# Editing a minibinder against the phage tail tube protein GTA-gp10

The target is GTA-gp10 from Hyphomicrobiales: MIQHTAFFGDGEKVFAFPTRDLIEELERKTGHGVGALFRRFRASDYSLSDVLQVIRLGLVGGGAAPGDADQLVLIYGVGRPLAEIFAVADGVITALFFGSAPEDPQDGTGQTA

The starting design is a helical minibinder of 94 residues: SRHRERLVSAFHPLQRAFNRYERLATDPGSSDEQRRRAHRAFEEAAERLREAADEVAAAIAGLPDTEEILDLKEAIEMLRLTIGWLFRQVAALQ

The predicted pose of the binder on its target:
Amino acid sequence: MIQHTAFFGDGEKVFAFPTRDLIEELERKTGHGVGALFRRFRASDYSLSDVLQVIRLGLVGGGAAPGDADQLVLIYGVGRPLAEIFAVADGVITALFFGSAPEDPQDGTGQTA
Amino acid sequence: SRHRERLVSAFHPLQRAFNRYERLATDPGSSDEQRRRAHRAFEEAAERLREAADEVAAAIAGLPDTEEILDLKEAIEMLRLTIGWLFRQVAALQ
């Protein structure tokens, strides 16, 4: 499963879109096809609502219960610099299209993956 | 597809190089030399992805627009947009 991990709210979270249903719900909630949504992220032409939908649905796809994802977004989707929230969503949508490179647990040695 | 694998294989090193630069650029403990080295590594990874995108675009030029070919063309365009976006993020971080 293609996953993205990032700090959001109170800790490291897992984000994924493993099913067509989740991708289609993202499209419904944002009003954009995922390709168009990606292009908007590249142009910085997205709303906070779109950003938060990417995070919420990505959390659900990463294994969070829908109610827990709602609470995380409700509590942590505001009150922090918007650039931090936008960066999380950008990582999620980028992983949807191109995957994420795994982080190497041996990073302290400087060895490449 | 093999073309898609080539694009992704060039993209992930760019993503890692950007993430490293971002960490160093925001870490008060990092040195100027560390930041400059990471910035150069980011630029080199971006050039490798640009080259991969150009080569795949050339390889599929003139082929019929099957679903696979259209998907590759879209991936190339999205990756080119992403390179531009990443350079803007780097410029904002100095």

The site on the target combines a helical surface, bearing Phe38, Thr94, Phe97 and Phe98, with the positively charged Arg39 and Arg42 and a loop running through Gly99, Ser100 and Ala101. The binder's helix 1 lies against target Phe98 and the loop, while its helix 3 meets the phenylalanines and arginines.

All structures and binding effects described here are computed, not measured. Each design is made from the best one so far, called the parent, and compared with it.

## 1. Design E74W/L81F

Both edits put aromatic rings on binder helix 3, where Glu74 grazes target Gly35 and Arg39, and Leu81 rests against target Arg42. The predicted effect is strongly negative. The model finds no reliable placement for the binder. Bulky rings may fit poorly beside the arginines, though neither edit can be blamed individually.

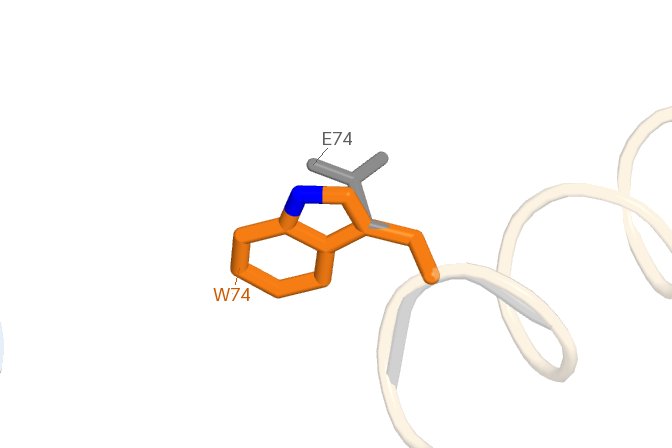
E74W, with the old binder laid onto the new pose, shows the old side chain in gray and the new in orange; target residues, blue in other close-ups, are too distant to draw. These views use one predicted model apiece and draw its polar contacts as dashes; the text counts only contacts that most of the models share.

## 2. Design E77Q/L81K/R88D

In the parent, Glu77 forms a salt bridge with target Arg39, Leu81 touches target Arg42, and Arg88 hydrogen-bonds to that arginine's backbone. Replacing all three is predicted to be severely damaging, and the binding geometry becomes uncertain. Plausibly, glutamine gives up the charge pairing, lysine brings positive charge next to an arginine, and aspartate cannot donate the hydrogen bond.

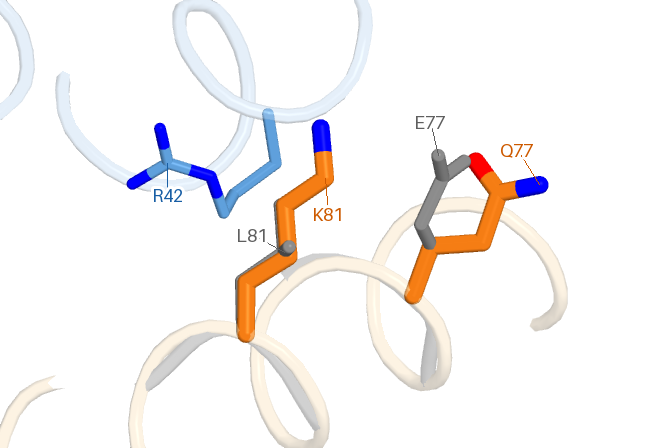
L81K and E77Q are shown with target Arg42, the old binder laid onto the new pose.

## 3. Design M78Y

Met78, on binder helix 3, nestles among target Gly35, Phe38, Phe97 and Phe98. With tyrosine there, the design is less likely to bind, by the model. No dependable pose emerges, perhaps because a rigid ring with a polar tip suits this hydrophobic space less well than a flexible chain.

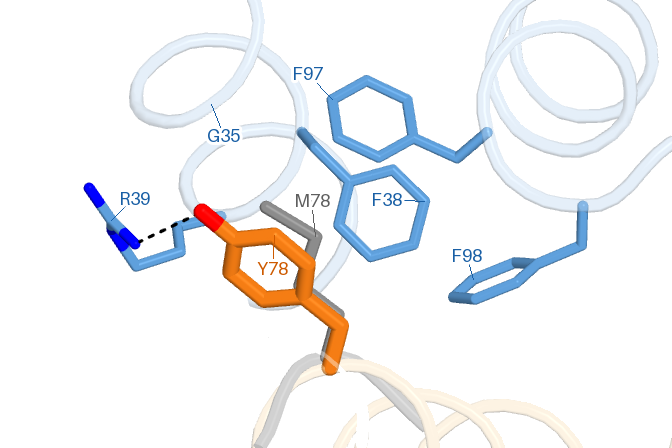
M78Y is shown among target Gly35, Phe38, Arg39, Phe97 and Phe98.

## 4. Design R4I/T82N

Arg4 on binder helix 1 hydrogen-bonds to the backbone of target Phe97, while Thr82 on helix 3 brushes target Phe38 and Arg42. Together the edits have a large negative predicted effect, leaving no trustworthy pose. Isoleucine cannot keep the hydrogen bond, and asparagine tends to weaken helices, so either could contribute.

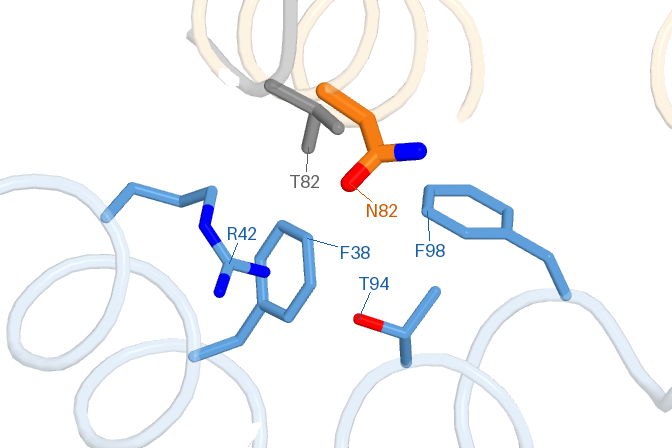
T82N appears with target Phe38, Arg42, Thr94 and Phe98.

## 5. Design H12Y

His12 on binder helix 1 hydrogen-bonds to the target backbone at Phe98 and Gly99 and lies against Ser100 and Ala101. Tyrosine is predicted to be highly damaging. The model cannot place this binder with confidence; the longer side chain probably cannot reproduce histidine's hydrogen-bond geometry.

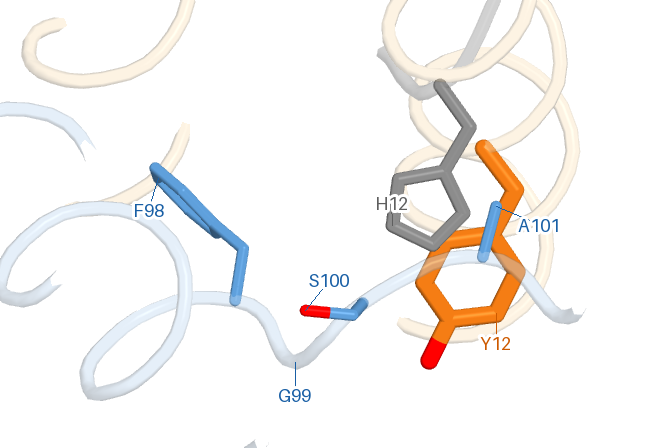
H12Y is shown beside target Phe98, Gly99, Ser100 and Ala101.

## 6. Design W85F

The starting design is still the parent, and its Trp85, on helix 3, contacts target Arg42 and Asp90. The predicted effect of phenylalanine is strongly positive, and this design becomes the parent.

The new ring stays against target Arg42 and trades Asp90 for Phe86, while binder Met78 loses contact with target Phe98. A smaller, wholly nonpolar ring may simply sit better here, with an aromatic neighbor in place of a carboxylate.

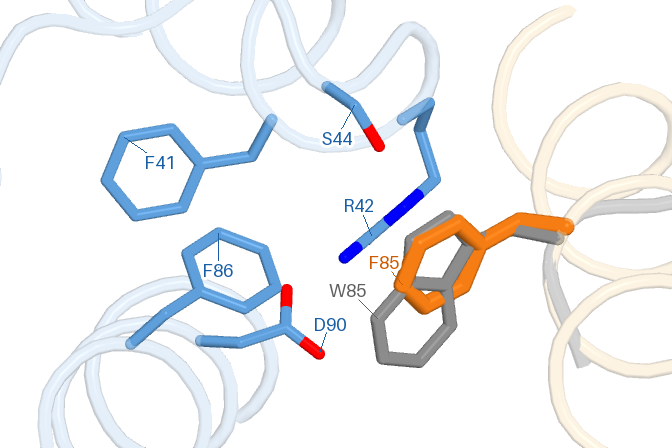
W85F is shown with target Phe41, Arg42, Ser44, Phe86 and Asp90.

## 7. Design H12S

This edit shortens binder His12, which hydrogen-bonds to the target backbone at Phe98 and Gly99. By the model, binding becomes far less likely, and no convincing pose is found. Serine can form hydrogen bonds but may not reach. Taken with tyrosine, it suggests that a polar group alone is insufficient.

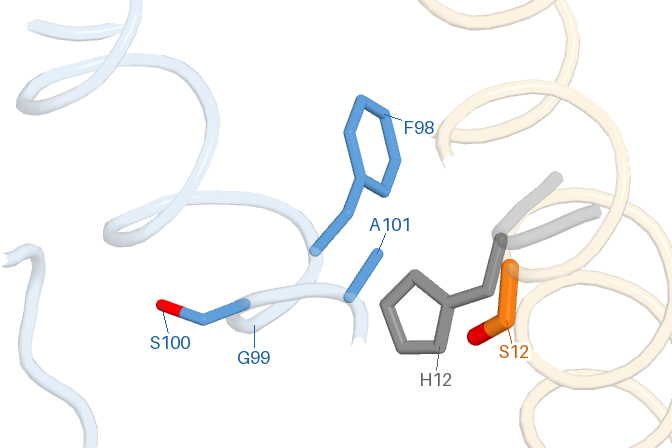
H12S appears beside target Phe98, Gly99, Ser100 and Ala101.

## 8. Design E77W

Tryptophan replaces binder Glu77, the salt-bridge partner of target Arg39. The edit is predicted to be very damaging. Trp77 makes no lasting contact with the target, so the missing charge pair is the likely cause, which also fits the design containing glutamine here.

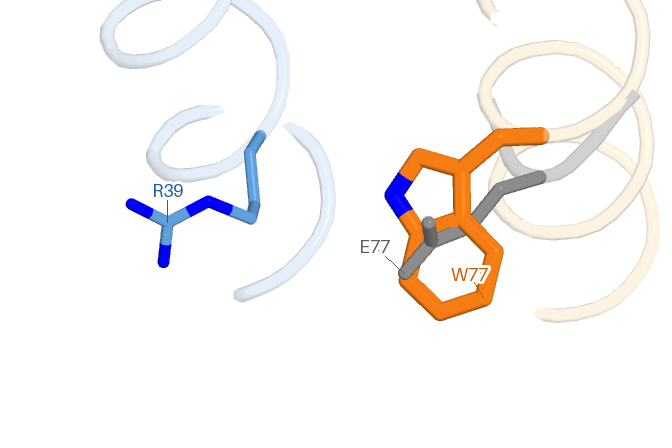
E77W is shown with target Arg39.

## 9. Design Q15Y/R23P/F85E

On binder helix 1, Gln15 hydrogen-bonds to the backbone of target Ala101, and Arg23 has no regular target partner. Binder Phe85 lies against target Arg42 and Phe86. The predicted effect is sharply negative, with the binder's placement left in doubt. Proline may disrupt helix 1 and glutamate may forfeit the ring's packing, but the contributions cannot be separated.

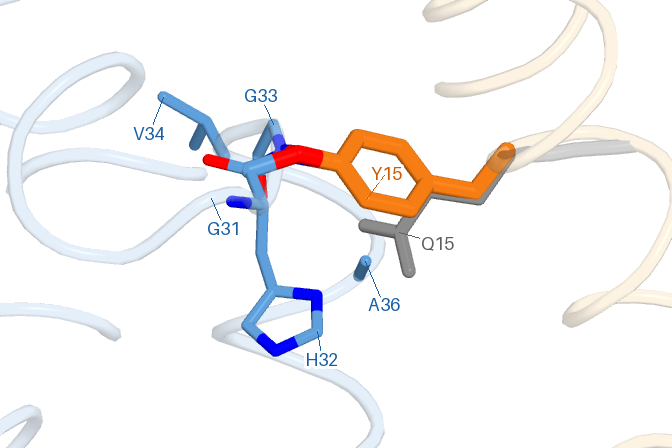
Q15Y is shown with target Gly31, His32, Gly33, Val34 and Ala36, the old binder laid onto the new pose.

## 10. Design N19K/A53V/Q89K

Binder Asn19, Ala53 and Gln89 sit on helices 1, 2 and 3 respectively, none in sustained contact with the target. The combination is predicted to be damaging. The replacements find no partners either, while binder Met78 gains target Arg39 and Phe98 and loses Phe97. These contacts do not clearly explain the result.

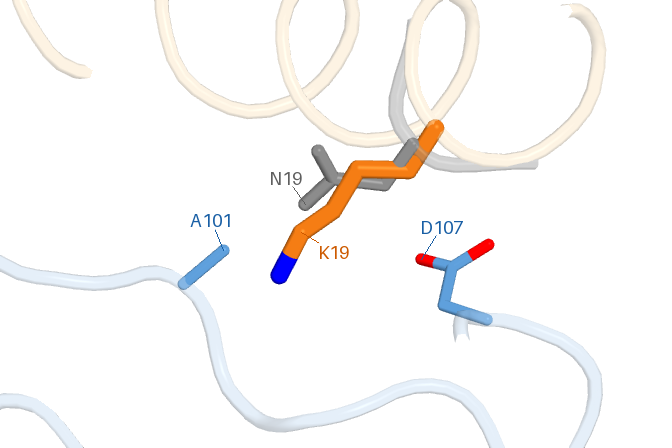
N19K appears with target Ala101 and Asp107.

## 11. Design V8L/H12F/R16E

Along binder helix 1, Val8 skims target Phe98, His12 hydrogen-bonds to the target backbone, and Arg16 lightly touches target Ala101, Pro102 and Asp104. The model makes the edited design less likely to bind.

Binder Leu8 now presses on target Phe98, Glu16 has no stable partner, and Met78 gains target Arg39. Binder Phe12 lies along the target loop from Gly99 to Pro102 without histidine's hydrogen bonds. The added packing may not repay that loss, and glutamate may be unwelcome near target Asp104.

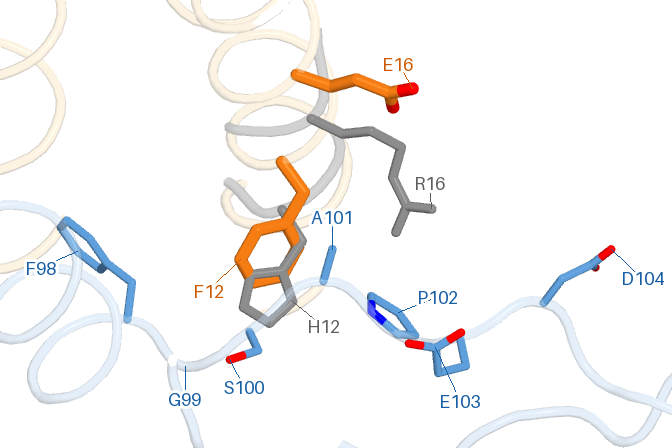
H12F and R16E are shown along the target stretch from Phe98 to Asp104.

## 12. Design L79E

Leu79 on binder helix 3 leans on target Phe98. Glutamate here has a strongly negative predicted effect. It still touches that ring, and binder Met78 picks up target Arg39. A retained contact need not be a favorable one: shielding a carboxylate from water against a nonpolar ring is probably costly.

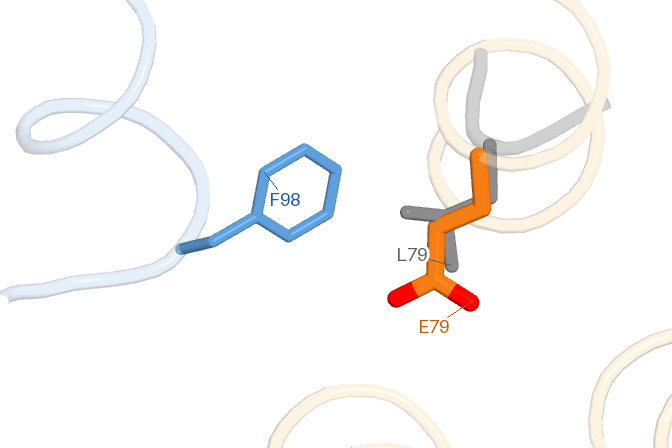
L79E is shown next to target Phe98.

## 13. Design M78Y

This edit is now made in the parent carrying W85F, where Met78 touches target Gly35, Phe38 and Phe97. It is predicted to be severely damaging. Tyr78 keeps those target neighbors, adds Arg39 and Phe98, and hydrogen-bonds to Arg39. The extra contacts do not account for the outcome, although crowding by the ring would fit both tyrosine designs.

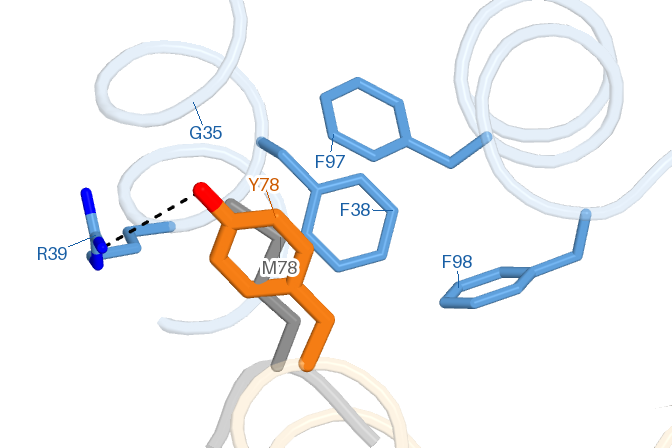
M78Y appears with target Gly35, Phe38, Arg39, Phe97 and Phe98.

## 14. Design R4F/S9G/F87H

Binder Arg4 hydrogen-bonds to the backbone of target Phe97, whereas Ser9 on helix 1 and Phe87 on helix 3 have no persistent target contact. The predicted effect is positive, and all three edits join W85F in the parent.

Binder Phe4 settles against target Phe98, and binder Met78 regains that ring too. Gly9 and His87 remain off the interface. Fuller cover of target Phe98 is a plausible reason, though no design isolates R4F.

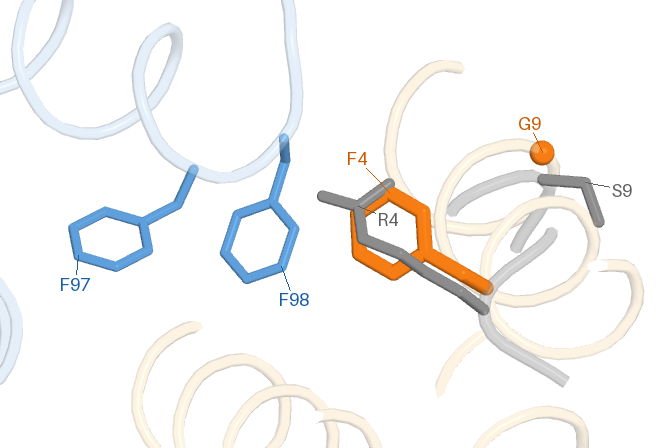
R4F and S9G are shown with target Phe97 and Phe98.

## 15. Design A75S/M78L

On binder helix 3, Ala75 just reaches target Phe98, and Met78 contacts target Gly35, Phe38, Phe97 and Phe98. This design is more likely to bind, by the model, and becomes the parent.

Ser75 keeps the same glancing contact. Leu78 retains the target phenylalanines and exchanges Gly35 for Arg39. Leucine may supply hydrophobic packing with less flexibility than methionine and less bulk than tyrosine, but the gain belongs to the pair of edits.

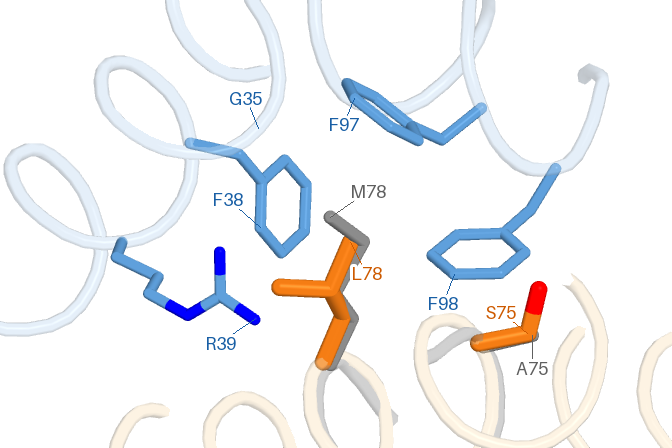
M78L and A75S are shown among target Gly35, Phe38, Arg39, Phe97 and Phe98.

## 16. Design F4L/Q15R/R88Y

In the parent, Phe4 rests on target Phe98, Gln15 grazes target Thr94, Ser100 and Ala101, and Arg88 hydrogen-bonds to the backbone of target Arg42. The edits are predicted to be highly damaging, so the parent stands.

Neither Leu4 nor Tyr88 holds a target contact. Binder Arg15 gains a hydrogen bond to the backbone of target Gly99, but binder His12 loses its own bond there. That exchange probably does little to offset the other losses.

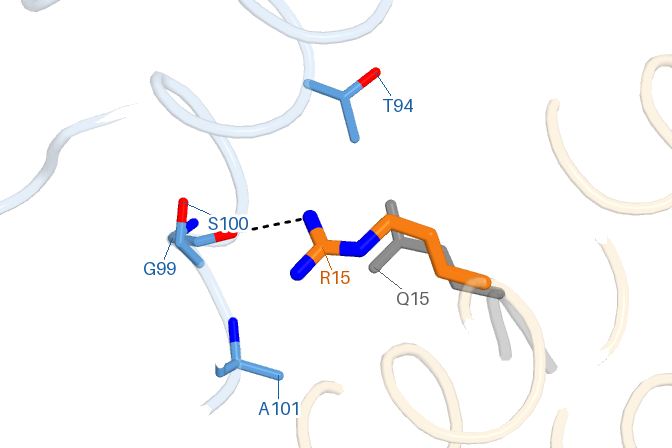
Q15R appears with target Thr94, Gly99, Ser100 and Ala101.

## The final design

Design 15 is the best overall, carrying R4F/S9G/A75S/M78L/W85F/F87H. By the model, it is far more likely to bind than the starting design, and its interface is confidently predicted.

Its sequence is: SRHFERLVGAFHPLQRAFNRYERLATDPGSSDEQRRRAHRAFEEAAERLREAADEVAAAIAGLPDTEEILDLKESIELLRLTIGFLHRQVAALQ

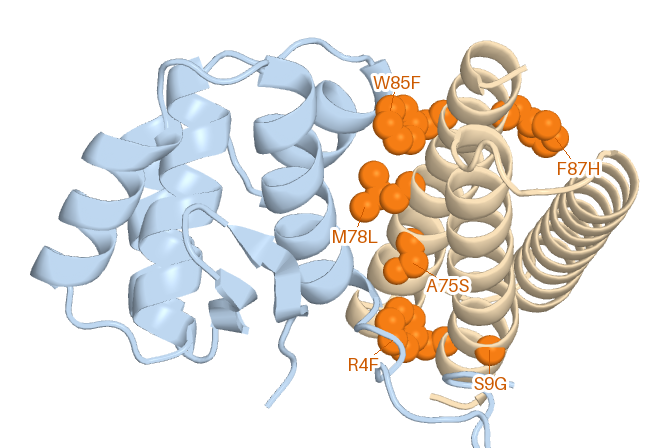
The whole final complex shows the target in pale blue and the binder in pale orange, with side chains that differ from the start as orange spheres.

## What this target wants from a binder

The predictions favor hydrophobic cover for target Phe98, supplied by binder Phe4, Phe11, Leu78 and Leu79. Binder position 78, which also meets target Phe38 and Phe97, suits a medium-sized nonpolar side chain. At binder position 85, phenylalanine against target Arg42 and Phe86 is preferred to tryptophan, the only gain traced to a single edit.

Around this core, the predictions favor specific polar partners: binder His12 for the target backbone at Phe98 and Gly99, and binder Glu77 for target Arg39. In the final model, binder Glu74 also pairs with target Arg39, Leu81 lies against both target arginines, and Arg88 hydrogen-bonds to the backbone of target Arg42. These last three were edited only in combinations, so their individual importance is less certain.

The predictions argue against tyrosine at binder position 78, a carboxylate at 79, losing the acid at 77, or replacing the histidine at 12. They favor side chains whose size and polarity match their surroundings over those that merely touch more of the target.